The nanobody covers a stretch of β-strand on bacterial osmotically inducible protein C, along with the adjoining loops and part of a helix. The surface mixes hydrophobic side chains with both acidic and basic ones. Every binding verdict here rests on a computed assessment of a predicted structure, with nothing measured.

Target: MQPIRVTLQEGMHFLGELDGFGIHIDADESVGGKNKGPRPKGLSLISLAGCTAMDVISILRKMKVEPEEFYVDVAAVELTDQHPKVFKKILLKYYLKGTDVPRKKVEKAVELSQTRYCGVTAMLEHSAEIDYEIVIEEV

Starting nanobody: QVQLQESGGGLVEAGGSLRLSCLGSGLNFRYATLGWFRQAPGKEREFVASITGLIDTTNYADSVKGRFTISRDNAKNTVYLQMSSLKPEDTAVYYCAGITSSFDYVWGQGTQVTVSS

Structure prediction before any mutation:
């Protein structure tokens, strides 16, 4: 297994190397960065949304459900107000659009991801409350 | 540079209503989570309400549910706290807060709310 490397480029800009992929990290311009990539904490939210999105679409396909559109929004609802500043509450919003998308199957897929399969949810739940909403829109 | 400025605090009788406003600059209001905290004398600052960016989901402390409403106007870069059925225990300095893109809080200066019994 190759280690992950995060290498300083310039200023606050770093390049992360993961499995042959490059991931840029930088600070926001308002605090002296050049915004060449997201903040590190934001990557934990991408990891959460990505992990559960992959679970949900995989489970839905096994249930013969194929939405026309699917995305997951993730937001920090609350941080601790003492250092270190960590996520205290996180909200996920699963969005699906399609013809006659079965709500009960979607709810089951999300429940299975959130309670059984998503390792990122399991890790983050040690420090954050994670809630979700499901939105289904007809074509 | 992010700045938050509260207004609308004051003295009100128990059972009354008050609306707090918070004007922000340097923060992307569409995407930021915005909220209100309060601190009574001798107590720790406590969460009151928040509204998430993009998703617009609201969250409230149990002590204020059903009495307080958070909202925002992105065109005016303003977040509001509508307070109703005020109680003496709501007396505190109220702080506007935002979660920046760096996942840190930025704070306003605070506005005093005093509820007379």
């Amino acid at each position: 297994m190759q280690p992950i490397r995060v290498t300083l480029q310039e200023g606050m800009h770093f390049l992360g190397e993961l499995d042959g992929f490059g991931i840029h990290i930088d600070a926001d311009e308002s605090v002296g960065g050049k915004n060449k990539g997201p903040r590190p904490k934001g990557l934990s939210l991408i990891s959460l949304a990505g992990c559960t999105a992959m679970d949900v679409i995989s489970i839905l396909r096994k249930m013969k459900v194929e939405p026309e559109e699917f995305y997951v929004d993730v937001a920090a609802v609350e941080l601790t107000d003492q250092h270190p500043k960590v996520f205290k509450k996180i909200l996920l919003k699963y969005y699906l659009k399609g013809t006659d998308v079965p709500r009960k199957k979607v709810e089951k897929a999300v429940e299975l991801s959130q309670t059984r399969y998503c390792g990122v949810t399991a890790m983050l739940e040690h420090s954050a409350e994670i809630d979700y909403e499901i939105v289904i829109e007809e074509v | 540079q992010v700045q938050l400025q509260e207004s609308g605090g004051g003295l009100v009788e128990a059972g009354g209503s008050l609306r707090l406003s918070c004007l922000g600059s340097g923060l992307n209001f569409r995407y930021a989570t915005l909220g209100w905290f309060r601190q009574a004398p001798g107590k720790e600052r406590e969460f009151v309400a928040s509204i998430t960016g993009l998703i617009d989901t609201t969250n409230y402390a149990d002590s204020v549910k059903g009495r307080f409403t958070i909202s925002r106007d992105n065109a005016k870069n303003t977040v509001y706290l509508q307070m109703s059925s005020l109680k003496p225990e709501d007396t505190a300095v109220y702080y506007c807060a935002g979660i920046t893109s760096s996942f840190d809080y930025v704070w306003g200066q605070g506005t005093q709310v005093t509820v007379s019994s």

Numbering is sequential along each chain, with no antibody scheme applied. At the start, the binder's CDR2 lies across the strands, and F103 of its CDR3 sits against target R39, K41, G42, L45, A76 and F87. Each mutant is built on and compared with the best design so far, which I call the reference.

S102D with Y105G is predicted to make a better binder. In CDR3, serine 102 only grazes target D28 and R39, whereas aspartate forms a salt bridge with R39, despite having the acidic D28 close by. Glycine 105 gives up the tyrosine's packing on target L79 and D81 and its hydrogen bond to the L79 backbone. The pose also shifts: binder T33 loosens its hold on the strand, while framework F37 meets target E78 and framework F47 moves onto target V77 and K89. Either the salt bridge or the reseating could explain the gain. This becomes the reference.

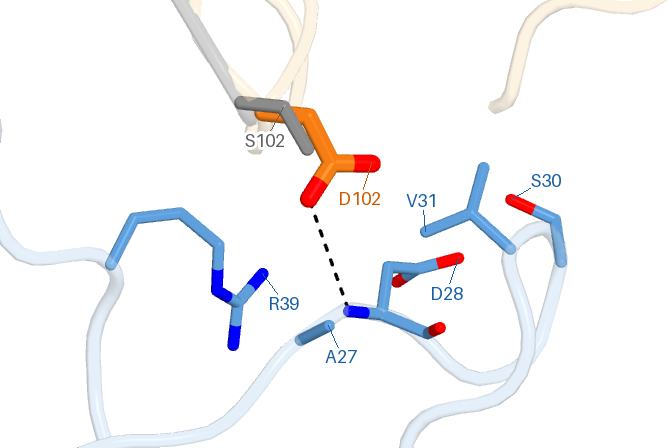
S102D near target D28 and R39, with the old side chain gray, the new one orange and target residues blue. These views use one predicted model apiece and draw its polar contacts as dashes; some don't hold up in repeat predictions, and the text doesn't count them.

With T58N and S101D, the nanobody is expected to bind far less strongly. In the reference, the backbone of CDR2's T58 hydrogen-bonds to target K93, and binder S101 brushes target D28 and R39. The mutant has no reliable pose. A second acid near target D28 may be unwelcome, but no new contacts are available to check that.

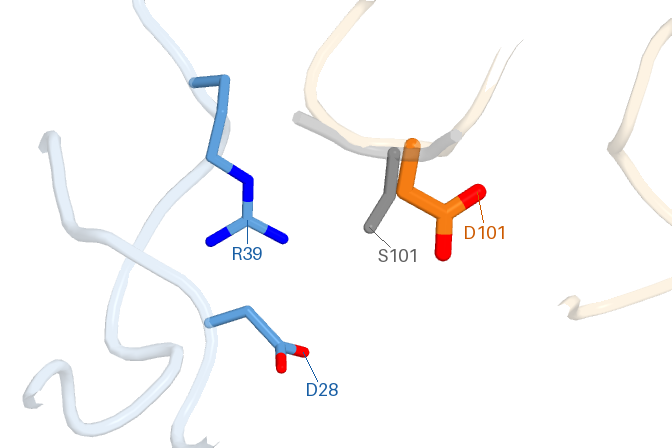
S101D beside target D28 and R39.

I99L with D104L ranks far below the reference in predicted binding. Binder I99 rests on target V77, E78 and L79, while D104, further along CDR3, hardly reaches L79. This mutant cannot be placed confidently either. Leucine keeps the hydrophobicity of isoleucine but branches differently, which could spoil a close fit, although this pair alone cannot separate the two effects.

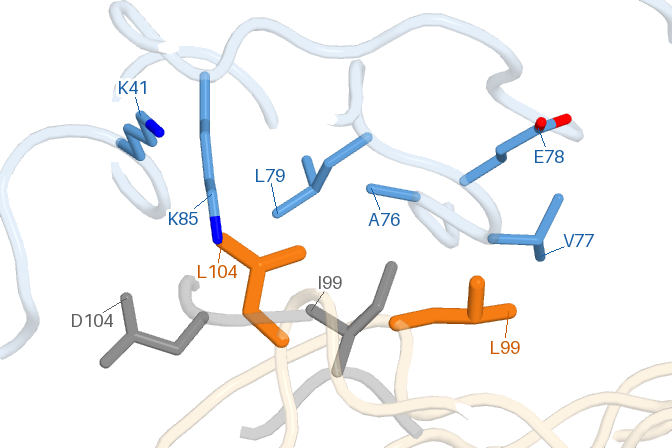
I99L and D104L, laid onto the reference pose, near target V77, E78 and L79.

The computed outcome of S50G with D102N is a loss of binding. Glycine removes the small CDR2 side chain that touches target V77. Asparagine keeps roughly the shape of aspartate 102 without its charge, so the salt bridge to target R39 gives way to glancing contacts with D28, S30, V31 and R39. Both losses plausibly contribute.

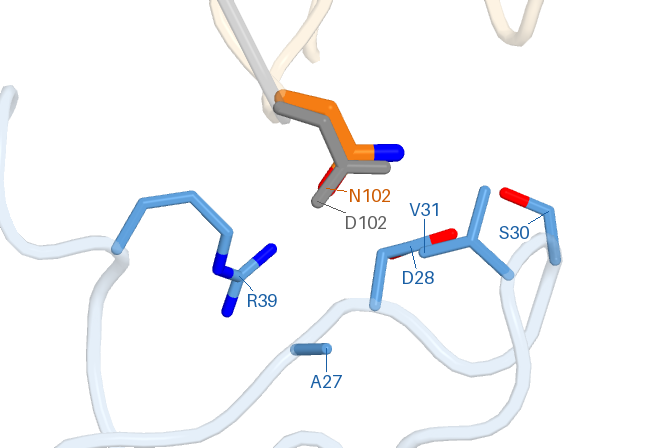
D102N among target D28, S30, V31 and R39.

With T33I and F103S, predicted affinity falls sharply. T33, in CDR1, is only loosely in touch with target A76 and V77, but the binder's F103 ring lies against target R39, K41, G42, L45 and F87. No trustworthy pose emerges. Losing the ring is the likelier cause, since serine cannot cover the same surface.

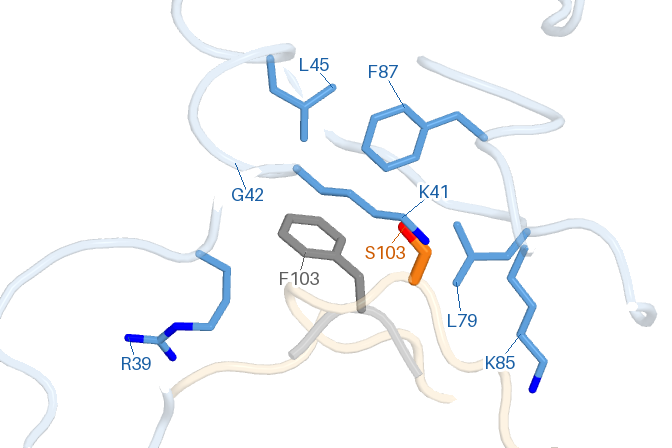
F103S, superimposed on the reference pose, with target R39, K41, G42, L45 and F87.

S50L with D102I is flagged as a large drop in modelled affinity. Leucine adds bulk where serine already meets target V77, and isoleucine puts a hydrocarbon in place of the charged partner of target R39. The mutant's placement is uncertain, so crowding and a lost salt bridge are only inferences.

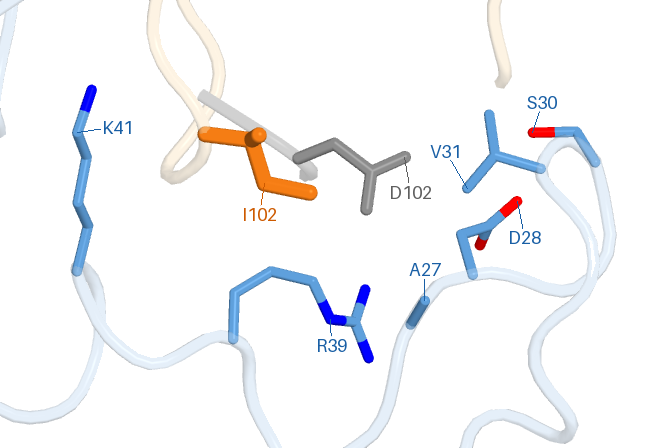
D102I, laid onto the reference pose, near target D28, V31 and R39.

F103Y with G105Q probably gives a better binder, according to the prediction. Tyrosine keeps the phenylalanine's contacts with target R39, K41, G42, L45 and F87. Where glycine offers almost nothing, glutamine lies along target E78 and L79 and hydrogen-bonds to the L79 backbone, recovering a kind of bond the starting tyrosine makes. The visible gain is at 105, though the new hydroxyl at 103 may help too. Both substitutions join the reference.

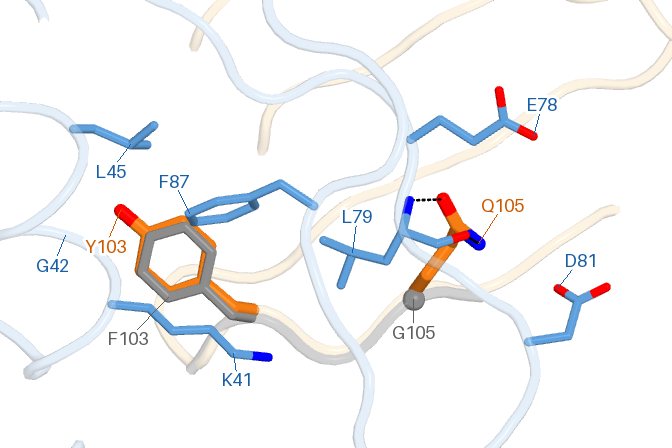
F103Y and G105Q with target K41, G42, L45, E78, L79 and F87.

Given Y103F and Q105E, the nanobody is predicted to bind much more weakly. The reference's ring packing and its bond to the target L79 backbone cannot be followed into the mutant, which has no dependable pose. Still, this sequence differs from the previous reference only by glutamate in place of glycine at 105, which points to the glutamate. Its charge would sit near target E78, and its side chain cannot donate a hydrogen bond as glutamine's can.

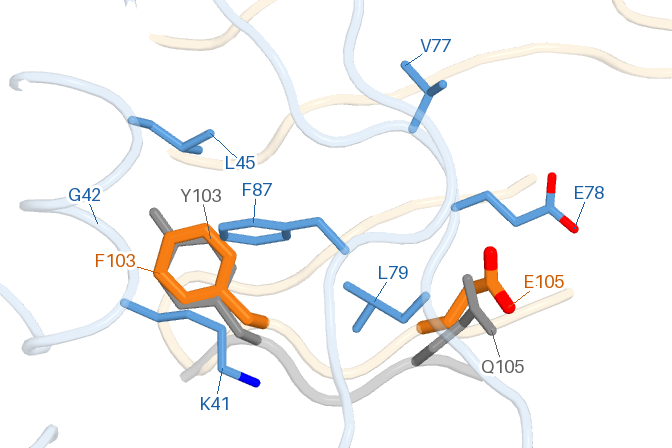
Y103F and Q105E near target K41, L45, E78, L79 and F87.

S50L with Y103S lands far below the reference as a predicted binder. Leucine 50 reaches target A75 as well as V77, but serine 103 keeps only target K41 from the patch the ring covers. Binder Q105 stops packing on target L79 and gains a bond to the V77 backbone, while binder I99 trades target E78 for A76. The added strand contacts apparently cannot make up for the missing ring.

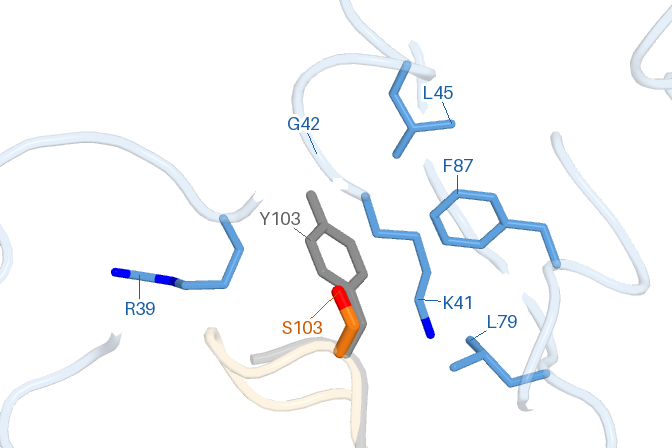
Y103S facing target R39, K41, G42, L45 and F87.

The modelled result of S101D with Y103E is weaker binding. Aspartate 101 gains a backbone hydrogen bond to target R39 but presses against the like-charged D28. Glutamate 103 still reaches target R39 and K41 and bonds to the G42 backbone, yet leaves L45 and F87 uncovered. Binder D102 also loses its salt bridge. New polar contacts, including one between binder D104 and target K85, seem too little compensation.

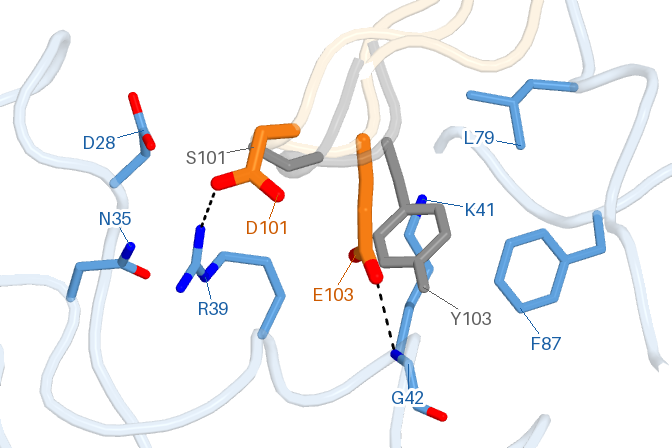
Y103E and S101D with target D28, R39, K41, G42 and F87.

With T33Y and D102Y, computed affinity drops steeply. Tyrosine 33 settles on target A75 and A76, which is more contact than threonine makes. Tyrosine 102 spreads over target A27, D28, V31 and R39 and bonds to the D28 backbone. However, the salt bridge is gone, and binder I99 and Q105 lose their packing on target E78 and L79 respectively. Those interactions may be worth more than the added surface.

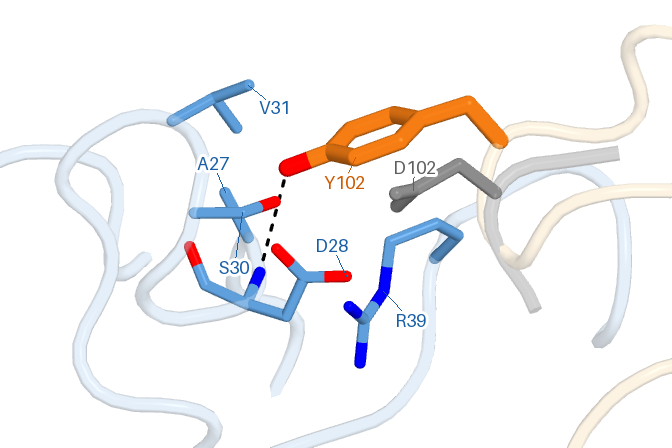
D102Y against target A27, D28, V31 and R39.

T57A with Y103W registers as a fall in predicted affinity. In CDR2, T57 hydrogen-bonds to target D73 and touches both D73 and K93, while alanine makes no lasting contact. Tryptophan meets the same target residues as tyrosine. The lost CDR2 bond is the more evident explanation, though the larger ring may carry its own cost.

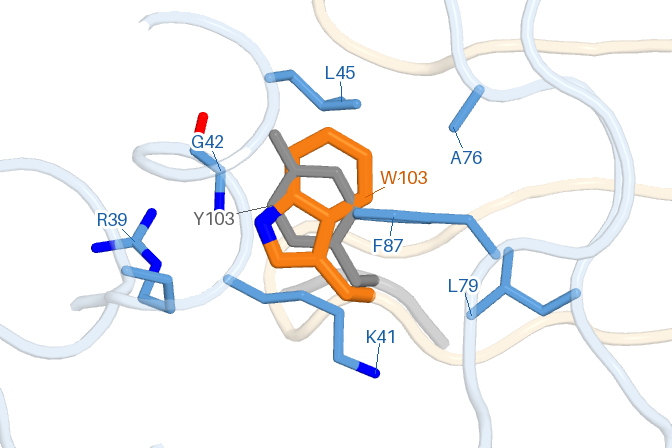
Y103W amid target R39, K41, G42, L45 and F87.

S50G with Y103E is predicted to make a worse binder. Glycine again lets go of target V77, and glutamate again exchanges contact with target L45 and F87 for a bond to the G42 backbone. An acid might look attractive beside target R39 and K41, but it forms no salt bridge with either, and it is a poor match for the hydrophobic part of this patch.

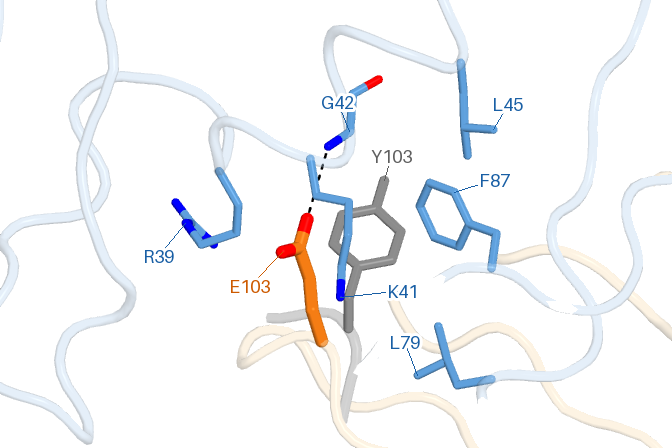
Y103E near target R39, K41, G42, L45 and F87.

Carrying S101R and D102R, the nanobody is expected to bind far less tightly. A lightly engaged serine and the acid paired with target R39 both become long, positive side chains, and no convincing pose results. Target D28 could in principle pair with an arginine, but repulsion from R39, or sheer bulk, probably dominates.

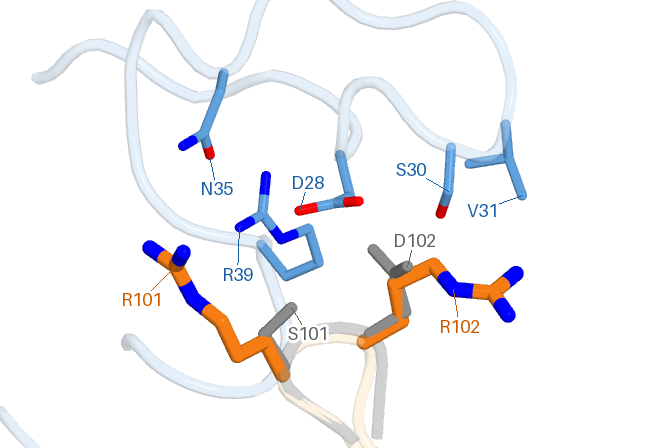
D102R and S101R beside target D28, N35 and R39.

I99S with D102H ranks far beneath the reference in computed binding. Serine takes away the hydrocarbon resting on target V77 and E78, and histidine cannot supply a negative charge for target R39. The mutant's pose is unresolved, so either loss, or both, may be responsible.

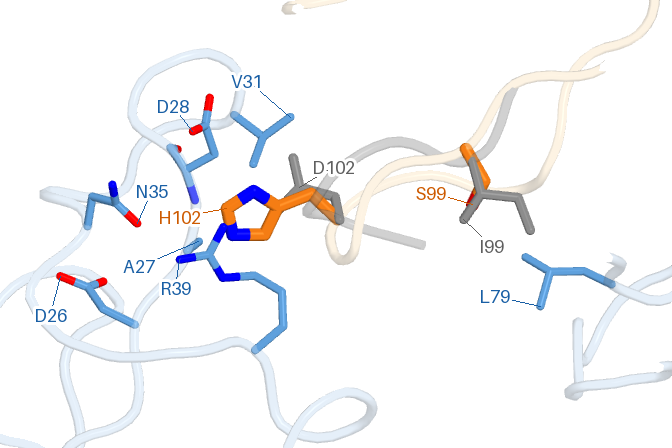
D102H and I99S, overlaid on the reference pose, with target D28, V31, R39 and L79.

The predicted outcome of S101Q with D104L is a gain in binding. Where serine only skims the target loop, glutamine 101 lies against R39 and hydrogen-bonds to it through its own backbone, without adding charge near D28. Leucine 104 makes no steady contact, so the contacts do not explain any benefit it brings. Its acceptance here does suggest that I99L is the main problem in the earlier mutant containing D104L. Both substitutions are carried forward.

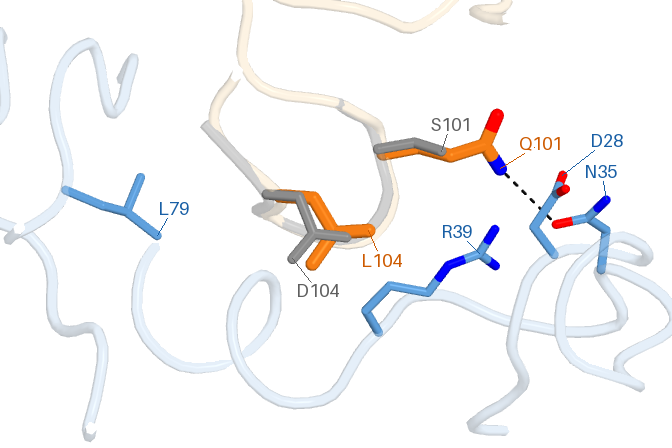
S101Q and D104L with target D28, N35, R39 and L79.

With T57S and Y103N, modelled affinity falls. Serine 57 preserves both the hydrogen bond and the packing with target D73. Asparagine 103 retains only target K41 of the tyrosine's partners, and binder Q101 no longer rests on target R39. With the CDR2 contacts intact, the missing ring is the likelier cause.

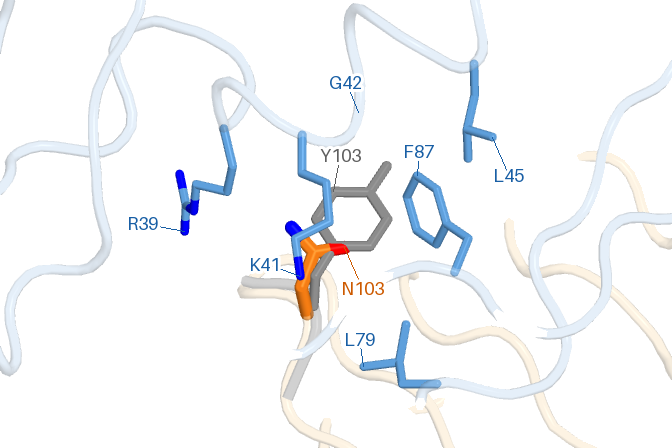
Y103N facing target R39, K41, G42, L45 and F87.

The best design overall carries S101Q, S102D, F103Y, D104L and Y105Q relative to the start, all in CDR3. It is predicted to bind far better than the starting nanobody, with a confidently modelled interface.

Final nanobody: QVQLQESGGGLVEAGGSLRLSCLGSGLNFRYATLGWFRQAPGKEREFVASITGLIDTTNYADSVKGRFTISRDNAKNTVYLQMSSLKPEDTAVYYCAGITQDYLQVWGQGTQVTVSS

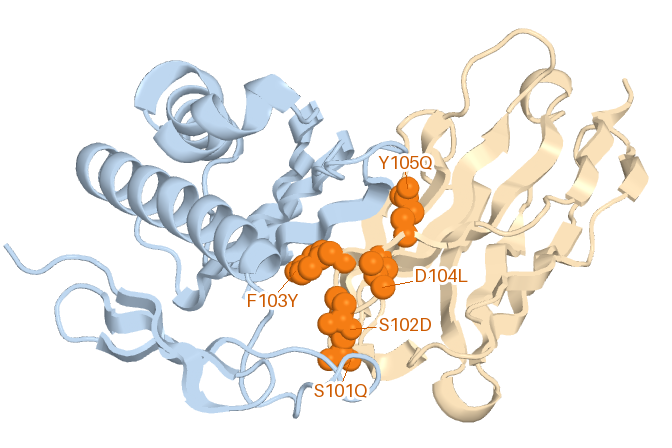
The final complex, with the target pale blue, the binder pale orange and side chains that differ from the start as orange spheres.

For this target, the predictions favor an aromatic ring at binder position 103, tyrosine in the best design, covering target R39, K41, G42, L45 and F87. They favor aspartate at 102 to pair with target R39, and neutral glutamines at 101 and 105 to engage target R39 and the L79 backbone. Along the strands, they favor keeping binder I99 on target V77 to L79, a small serine at 50 against V77, and a hydroxyl at 57 for target D73. The framework contributes too, through positions left unvaried: binder F37 and F47 provide packing, while R45 and K65 form salt bridges with target E78 and E133.

The things to avoid are small or acidic residues at 103, glutamate at 105, paired arginines facing target R39, and replacing binder I99 or D102, even when a substitute touches more of the target. Because the substitutions come in pairs, these preferences are best supported at 102 and 103, where several different mutants agree.